Interviewer: The target is the bacterial peptide methionine sulfoxide reductase MsrB: MPRQDEAVAQDKSGDVEKVTIVEVASDGTTKGAVTVDKVVRTKEEWKERLTDEQYYVTREKGTERAFTGKYNKHYEDGVYKCIGCGTPLFASGTKYESGTGWPSFYEPVAEENIDEKMDLSYGMIRTEVLCKRCDAHLGHVFTDGPQPTGLRYCMNSASLDFEPEKKAPSEK

The starting design is a nanobody: QLQLVESGGGLVQAGGSLRLSCTASGSTAMEGWFRQGPGKEREFVAYINLWRGSIYYADSVKGRFTISRDNAKNTLYLQMNSLKSEDTAVYYCAAQDKNDGDRQVWGKGTRVTVSS

Structure prediction before any mutation:
């Protein structure tokens, strides 16, 4: 029976870091916190796994052009996950129309699943939002959002992968 | 319509302390401090994240300056201890525009002069 670690590249760069994330069901309800290995990959490995735009956004901190992302006008029920590692990030119930041209959420599924860094680009202070598990650049968070949080998580569609909610079939 | 007003600047001897304050005309949240010294570009000093309350400092001020916010008074503070002549600058507070979080709003500044 093959060992699970045989699928892992021979990376001798250091110890595997662990992080705590919260798993969720496809309807966004919490399944609990777990401790998992941080996902660390080489530049080449990411390029093999991601499209050019996904790589540009998540690994080079790029921003997709406004009004072009596939989730900008997407309002199906489900969960938005990190395109790089599948960590659940936002539930559809927190998505709203901000008018900015990027998918916008007022709250993540769990604070544990995202990280932040100060971003001083362009002579401004912004708060960058990253995936906790793989450090993918997701977007920025602002304080011009709606109730209940007052926050606008302004995300790139290219950083997200949507999982539809699994529901019982409608009678009609 | 958002207006930020800094106060608390003045002349102080090296090693001394000052406390800067910043108030806003609205309910916006001030987030940080920048400064501009003579002949220099405006530089980052300190930031407090409205979202998680995370605090960041420029390396040049770590351990000497403390940023804080009093939400009840809608006031941002910068406590400056162990002041050095290199801290001489006009200090500006910064906030996100209430209607466009991508736009940064600045106060008019308050002058701090540190004499040796």
């Amino acid at each position: 029976m093959p060992r699970q670690d045989e699928a892992v590249a021979q990376d001798k760069s250091g110890d595997v870091e662990k992080v705590t994330i919260v798993e969720v069901a496809s309807d966004g309800t919490t399944k609990g916190a777990v401790t998992v290995d941080k996902v660390v990959r080489t530049k080449e490995e990411w390029k093999e796994r991601l499209t050019d735009e996904q790589y540009y956004v998540t690994r080079e901190k790029g921003t997709e052009r406004a009004f072009t992302g596939k989730y900008n006008k997407h309002y199906e029920d489900g969960v938005y996950k990190c395109i790089g590692c599948g960590t659940p990030l936002f539930a559809s119930g927190t998505k709203y129309e901000s008018g900015t041209g990027w998918p916008s959420f007022y709250e993540p599924v769990a604070e544990e699943n995202i990280d932040e860094k100060m971003d001083l680009s362009y002579g401004m202070i912004r708060t960058e939002v990253l995936c906790k598990r793989c450090d993918a650049h997701l977007g920025h968070v602002f304080t011009d959002g709606p109730q209940p949080t007052g926050l606008r998580y302004c995300m790139n569609s290219a950083s997200l992968d949507f999982e539809p909610e699994k529901k019982a079939p409608s009678e009609k | 319509q958002l207006q930020l007003v800094e106060s608390g600047g003045g002349l102080v001897q090296a090693g001394g302390s000052l406390r800067l304050s910043c108030t806003a005309s609205g309910s916006t949240a001030m987030e940080g401090w920048f400064r501009q010294g003579p002949g220099k570009e405006r530089e980052f000093v300190a930031y407090i994240n409205l979202w998680r309350g995370s605090i960041y400092y420029a390396d040049s001020v770590k351990g000497r300056f403390t940023i804080s916010r009093d939400n009840a008074k809608n006031t941002l503070y910068l406590q400056m201890n162990s002041l050095k002549s290199e801290d001489t600058a006009v200090y500006y507070c910064a906030a996100q525009d209430k209607n466009d979080g991508d736009r940064q709003v600045w106060g008019k500044g308050t002058r701090v002069t540190v004499s040796s």

How does it sit on the target?

Designer: The structures and binding outcomes here are all predictions, with no experimental measurements behind them. Numbering runs sequentially along each chain, not by an antibody scheme. The binder's F34, F44, Y47 and Y56 cover a hydrophobic patch formed by target M118, L120 and I125. Binder W51 lies against target V141, L151 and Y153, while the binder loop from Q96 to Q104 reaches target M124, I125, F142 to D144, and R152.

Interviewer: Binder G101 hydrogen-bonds through its backbone to target D144. Is G101Y a gain or a loss for binding, in your view?

Designer: A large predicted loss. The variant cannot be placed reliably on the target. The loop may need glycine's flexibility or small size here.

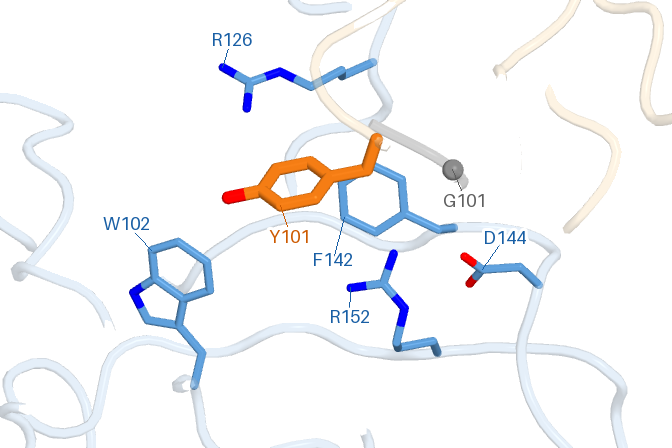
G101Y near target F142, D144 and R152, with the old side chain gray, the new one orange and target residues blue. Each close-up shows one of several predicted models, with close polar atoms joined by dashes; the text follows the consensus of the predictions, so the two can differ.

Interviewer: Binder Q96 rests against target F142 and hydrogen-bonds to the backbone and side chain of target T143. Is binding lost with Q96Y?

Designer: Yes, predicted binding declines sharply. Tyrosine still touches target F142 and bonds to D144 and R152, but the bonds to T143 go, as does the one from binder G101 to target D144. The ring probably disturbs the loop's fit.

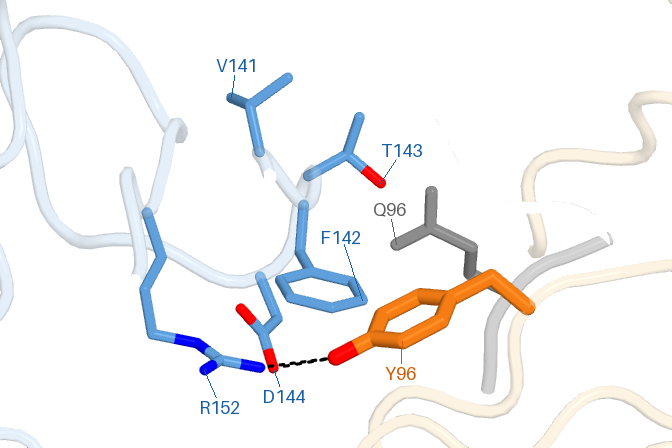
Q96Y beside target F142, T143, D144 and R152.

Interviewer: Binder Y47 touches target M118 and I125 and bonds to T127. Binder W51, besides its broad packing, bonds to target E111 and Y153. Good or bad for binding: Y47P+W51Y?

Designer: Very bad, by prediction, and no dependable arrangement emerges. Proline could distort the binder's strand and tyrosine could underfill the tryptophan's site, but neither edit can be singled out.

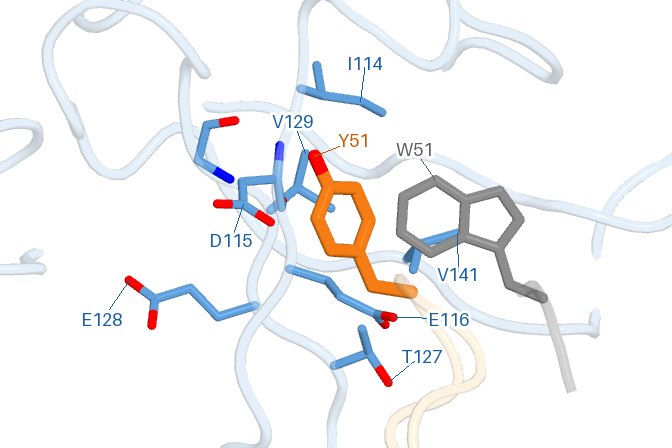
W51Y, from Y47P+W51Y, overlaid on the earlier pose near target E116, T127 and V141.

Interviewer: Binder N49 hydrogen-bonds to target E116 and T127. Does N49H reduce binding?

Designer: Yes, it greatly reduces modelled binding. Histidine keeps the bond to target E116 but not to T127. Binder W51 also loses target T127, and binder S54 loses target E116. A new salt bridge from binder R52 to target E116 apparently cannot offset the disruption from the larger ring.

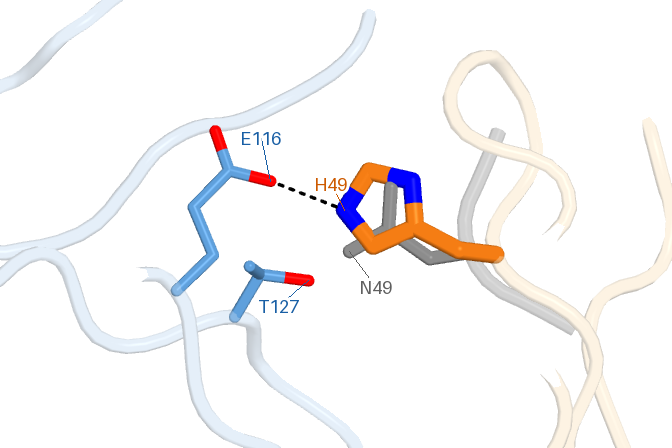
N49H with target E116 and T127.

Interviewer: Next to G101 and its bond to target D144, binder D102 touches target F142 and forms a salt bridge with R152. How does G101L+D102T look for binding?

Designer: Poor; computed binding deteriorates badly, leaving no trustworthy placement. Losing the charge may hurt, though the G101Y trial suggests that replacing the glycine could be enough.

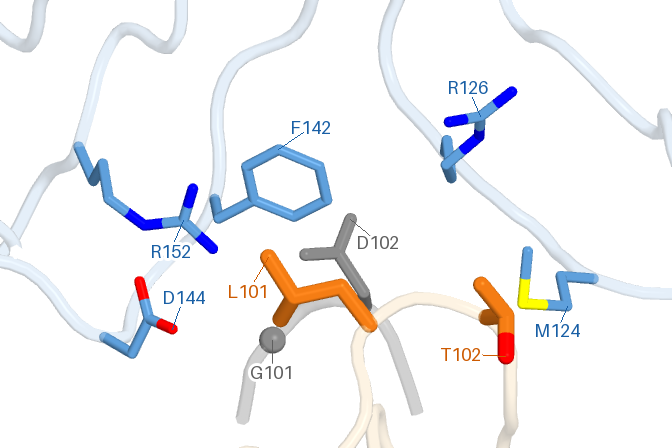
G101L+D102T overlaid on the earlier pose near target F142, D144 and R152.

Interviewer: Consider Y47F, still on the starting design, where the tyrosine contacts target M118 and I125 and bonds to T127. Does it raise, lower or preserve binding?

Designer: It raises predicted binding greatly, giving the best design so far. Phenylalanine keeps the contacts with target M118 and I125 and gives up the hydrogen bond. Burying a hydroxyl beside this greasy patch may have cost more than the bond repaid.

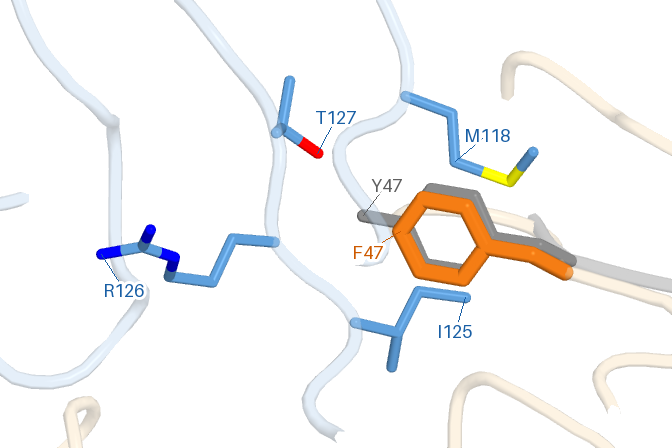
Y47F against target M118, I125 and T127.

Interviewer: With Y47F carried forward, binder D97 has no lasting target contact, and Q104 bonds to the backbone of target I125. Is D97I+Q104P a gain or a loss?

Designer: Seemingly a heavy loss in predicted binding. Both new residues touch target M124, and the isoleucine also reaches R126. Binder K98 and D100 gain polar contacts, but the bond to target I125 goes, along with binder Q96's bond to the backbone of target T143. Those losses may dominate, though the edits' effects cannot be separated.

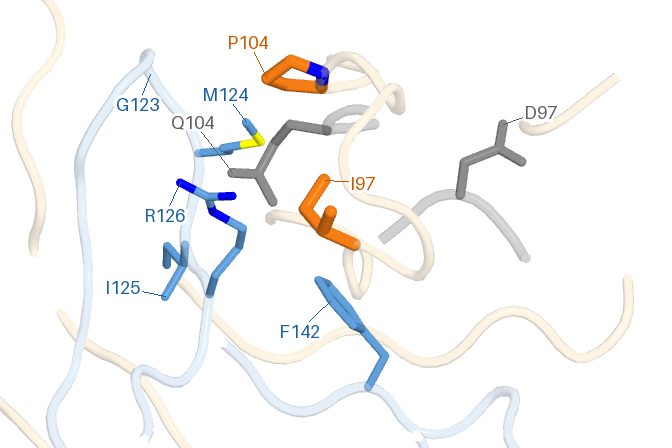
D97I+Q104P near target M124, I125 and R126, with the old binder overlaid on the new pose.

Interviewer: Binder W51 now lies against target I114, E116, T127, V129 and V141 and bonds to Y153, while binder Q96 bonds to target T143. Is binding lost with W51L+Q96I?

Designer: Yes, expected binding falls steeply, and the complex becomes uncertain. Neither new side chain can hydrogen-bond, and leucine covers less surface than tryptophan, so either edit could be responsible.

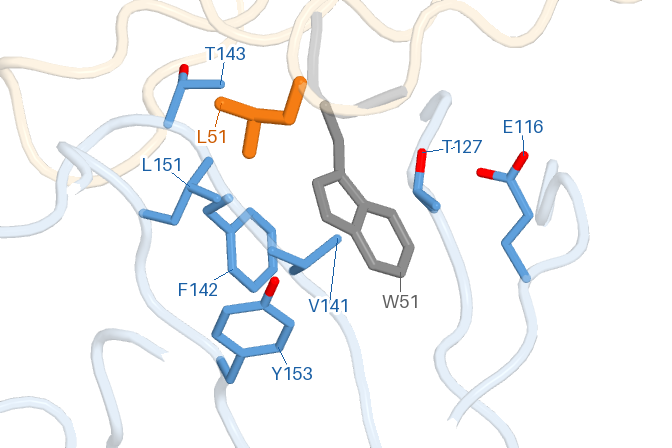
W51L, from W51L+Q96I, overlaid on the earlier pose near target T127, V141 and Y153.

Interviewer: Binder E31 makes no consistent target contact, and Q104 has its bond to target I125. Good or bad for binding: E31M+Q104N?

Designer: Good: predicted binding improves, and both edits join Y47F in the best design so far. Asparagine keeps the backbone bond and nestles against target M124 and I125. Binder M31 makes no lasting contact, but binder A29 now meets target T143, and binder M30 meets target M118 and I125. Binder F34, N49 and L50 lose contacts. The interface seems to resettle, and neither edit alone can take the credit.

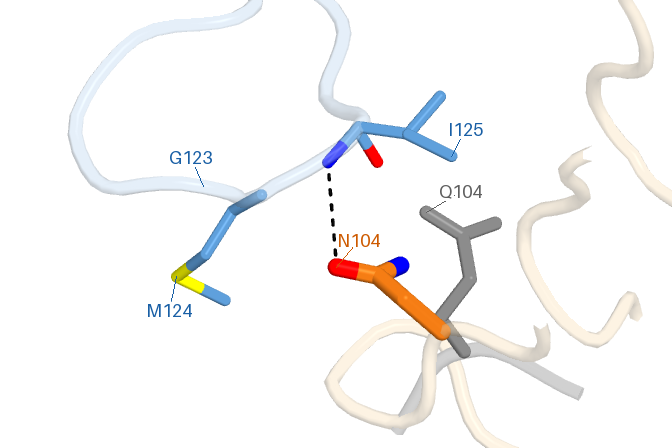
Q104N, from E31M+Q104N, beside target G123, M124 and I125.

Interviewer: In that design, binder W51 leans on target T127 and T143. Does W51I reduce binding?

Designer: Yes, severely in the prediction, with no convincing pose. This trial isolates position 51, and suggests that a smaller hydrophobic side chain cannot stand in for the broad indole ring.

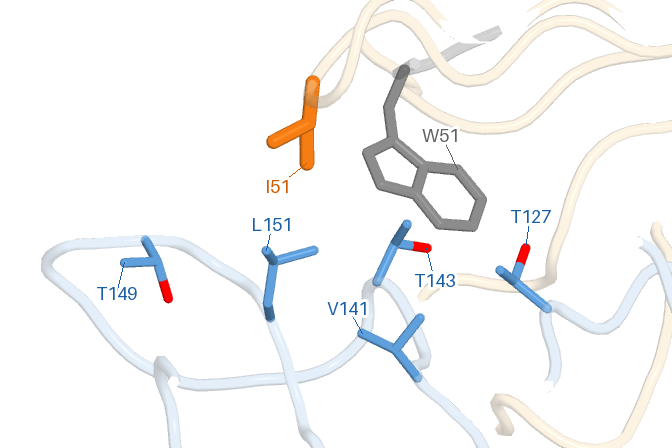
W51I near target T127, V141, T143 and L151.

Interviewer: Binder A94 only grazes target I125. How does A94I look for binding?

Designer: Unremarkable, with predicted binding about unchanged, so alanine stays. Isoleucine reaches target M124 and I125, and other contacts appear nearby, but binder M30 loses target M118 and binder N104 loses its packing against target I125. The gains and losses may cancel.

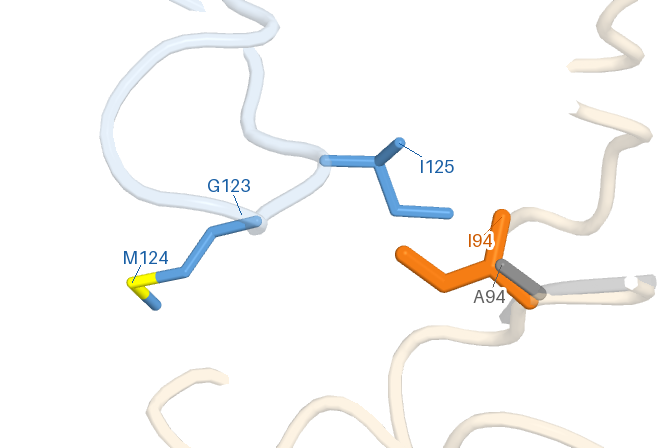
A94I beside target G123, M124 and I125.

Interviewer: Consider Q96Y in this newer setting, where the glutamine touches target I125 and bonds to its backbone. Does it raise, lower or preserve binding?

Designer: It lowers computed binding greatly, and the binder has no reliable position. Tyrosine fares badly in both settings, which suggests this spot needs a slender polar side chain able to reach the target's backbone.

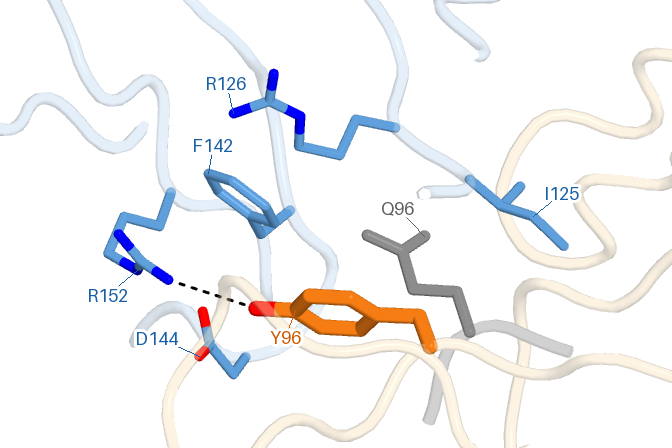
Q96Y near target I125, R126 and F142.

Interviewer: Binder F47 sits against target M118 and I125. Is F47V a gain or a loss for binding?

Designer: A predicted gain, so V47 joins M31 and N104 in the best design so far. Valine keeps only target M118. Binder F34 regains target I125, binder M30 trades target M118 for R126, and binder W106 bonds to the backbone of target G123. Although binder Q96 and N104 lose packing against target I125, the smaller side chain may let the surrounding surfaces fit better.

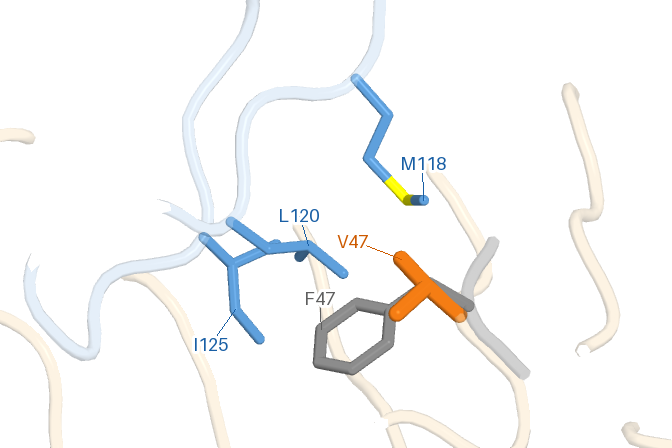
F47V with target M118, L120 and I125.

Interviewer: Binder N104 touches target M124 and bonds to the backbone of I125. Is binding lost with N104S?

Designer: No, it is predicted to be roughly preserved, and asparagine stays. Serine makes the same contacts, while binder Q96, D102 and W106 add some packing. A small polar side chain that keeps the backbone bond seems sufficient.

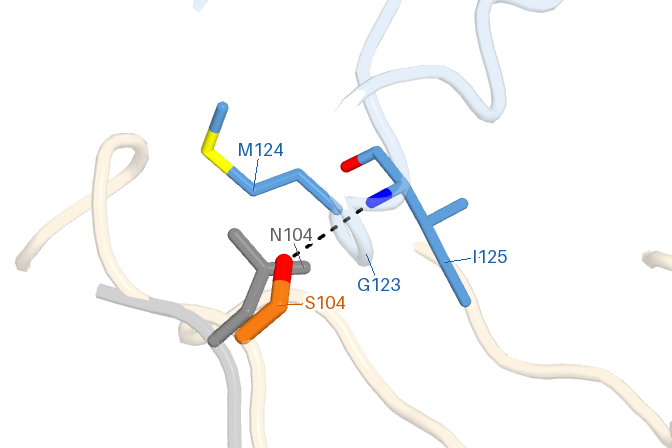
N104S beside target G123, M124 and I125.

Interviewer: Binder M30 lies along target I125 and R126. Good or bad for binding: M30F?

Designer: Bad, with a large predicted drop. Phenylalanine touches the same residues, and binder V47 gains target I125. However, binder D102 loses its salt bridge to target R152, and binder W106 its bond to target G123. A rigid ring may shift the binder where flexible methionine adapts.

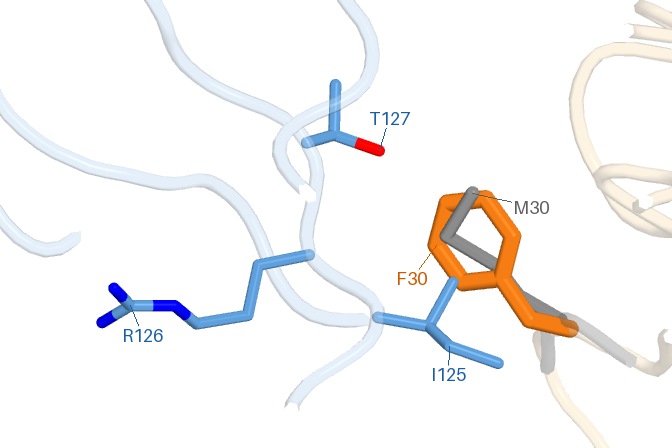
M30F near target I125, R126 and T127.

Interviewer: Binder N99 just brushes target D144. Does N99Y reduce binding?

Designer: No, modelled binding holds about level, and the edit is not kept. Tyrosine also only skims target D144, so this side chain probably contributes little.

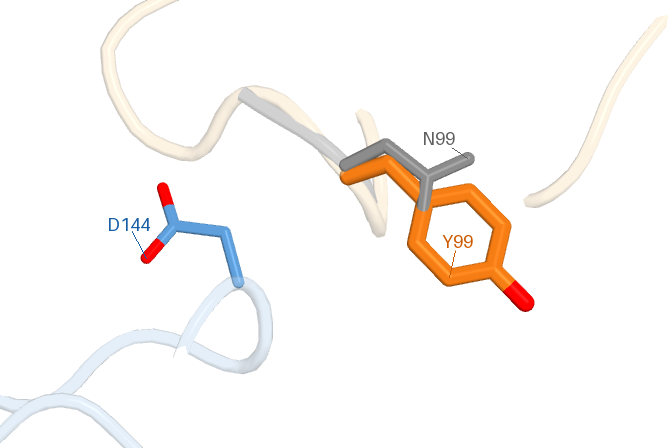
N99Y near target D144.

Interviewer: Binder A29 rests on target T143. How does A29V look for binding?

Designer: Poor; predicted binding deteriorates sharply. Valine still meets target T143, while binder M30 loses target R126. Crowding is possible, but the contacts do not explain so large a drop.

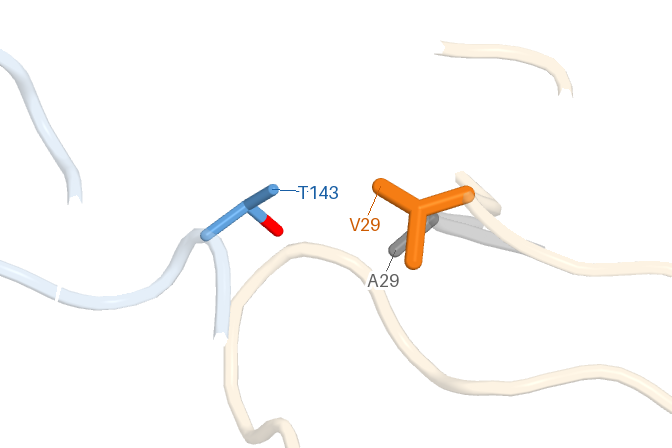
A29V beside target T143.

Interviewer: Consider N49S, now that the asparagine has only a glancing contact with target T127. Does it raise, lower or preserve binding?

Designer: It roughly preserves predicted binding, so asparagine stays. Serine has no persistent target contact. Shrinking this side chain probably costs little once its hydrogen bonds are gone, whereas the bulkier histidine disturbed a network that was still intact.

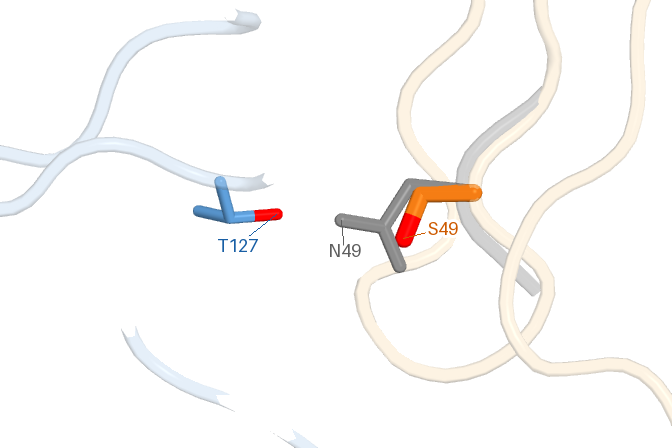
N49S near target T127.

Interviewer: Which design comes out best overall?

Designer: The one carrying E31M+Y47V+Q104N, with position 47 reached by way of phenylalanine. It is predicted to bind far better than the start, and its interface is modelled with confidence.

Its sequence is: QLQLVESGGGLVQAGGSLRLSCTASGSTAMMGWFRQGPGKEREFVAVINLWRGSIYYADSVKGRFTISRDNAKNTLYLQMNSLKSEDTAVYYCAAQDKNDGDRNVWGKGTRVTVSS

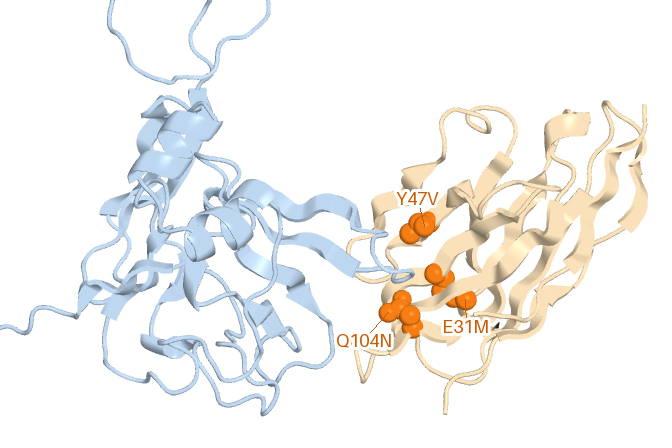
The final complex, with the target pale blue, the binder pale orange and the side chains changed by E31M+Y47V+Q104N as orange spheres.

Interviewer: What does this target want from a binder?

Designer: The predictions favor hydrophobic cover over target M118, L120 and I125, supplied by binder M30, F34, F44, V47 and Y56. At binder position 47, phenylalanine beats tyrosine, and valine does better still in the later setting. They also favor tryptophan at binder position 51, against target V141, T143 and L151, and a small polar residue at binder position 104, asparagine or serine, bonding to the backbone of target I125.

In the same binder loop, they favor keeping Q96, along with G101 for its backbone bond to target D144. Binder D102 supplies a salt bridge to target R152, though no trial changes it alone.

The main thing to avoid is extra bulk at binder positions 29, 30, 49, 96 and 101. Proline at 47 or 104 is suspect too, though each appears only in a paired edit. Larger side chains at 94 and 99 bring no predicted benefit, and new contacts count for little when established ones are lost to make them.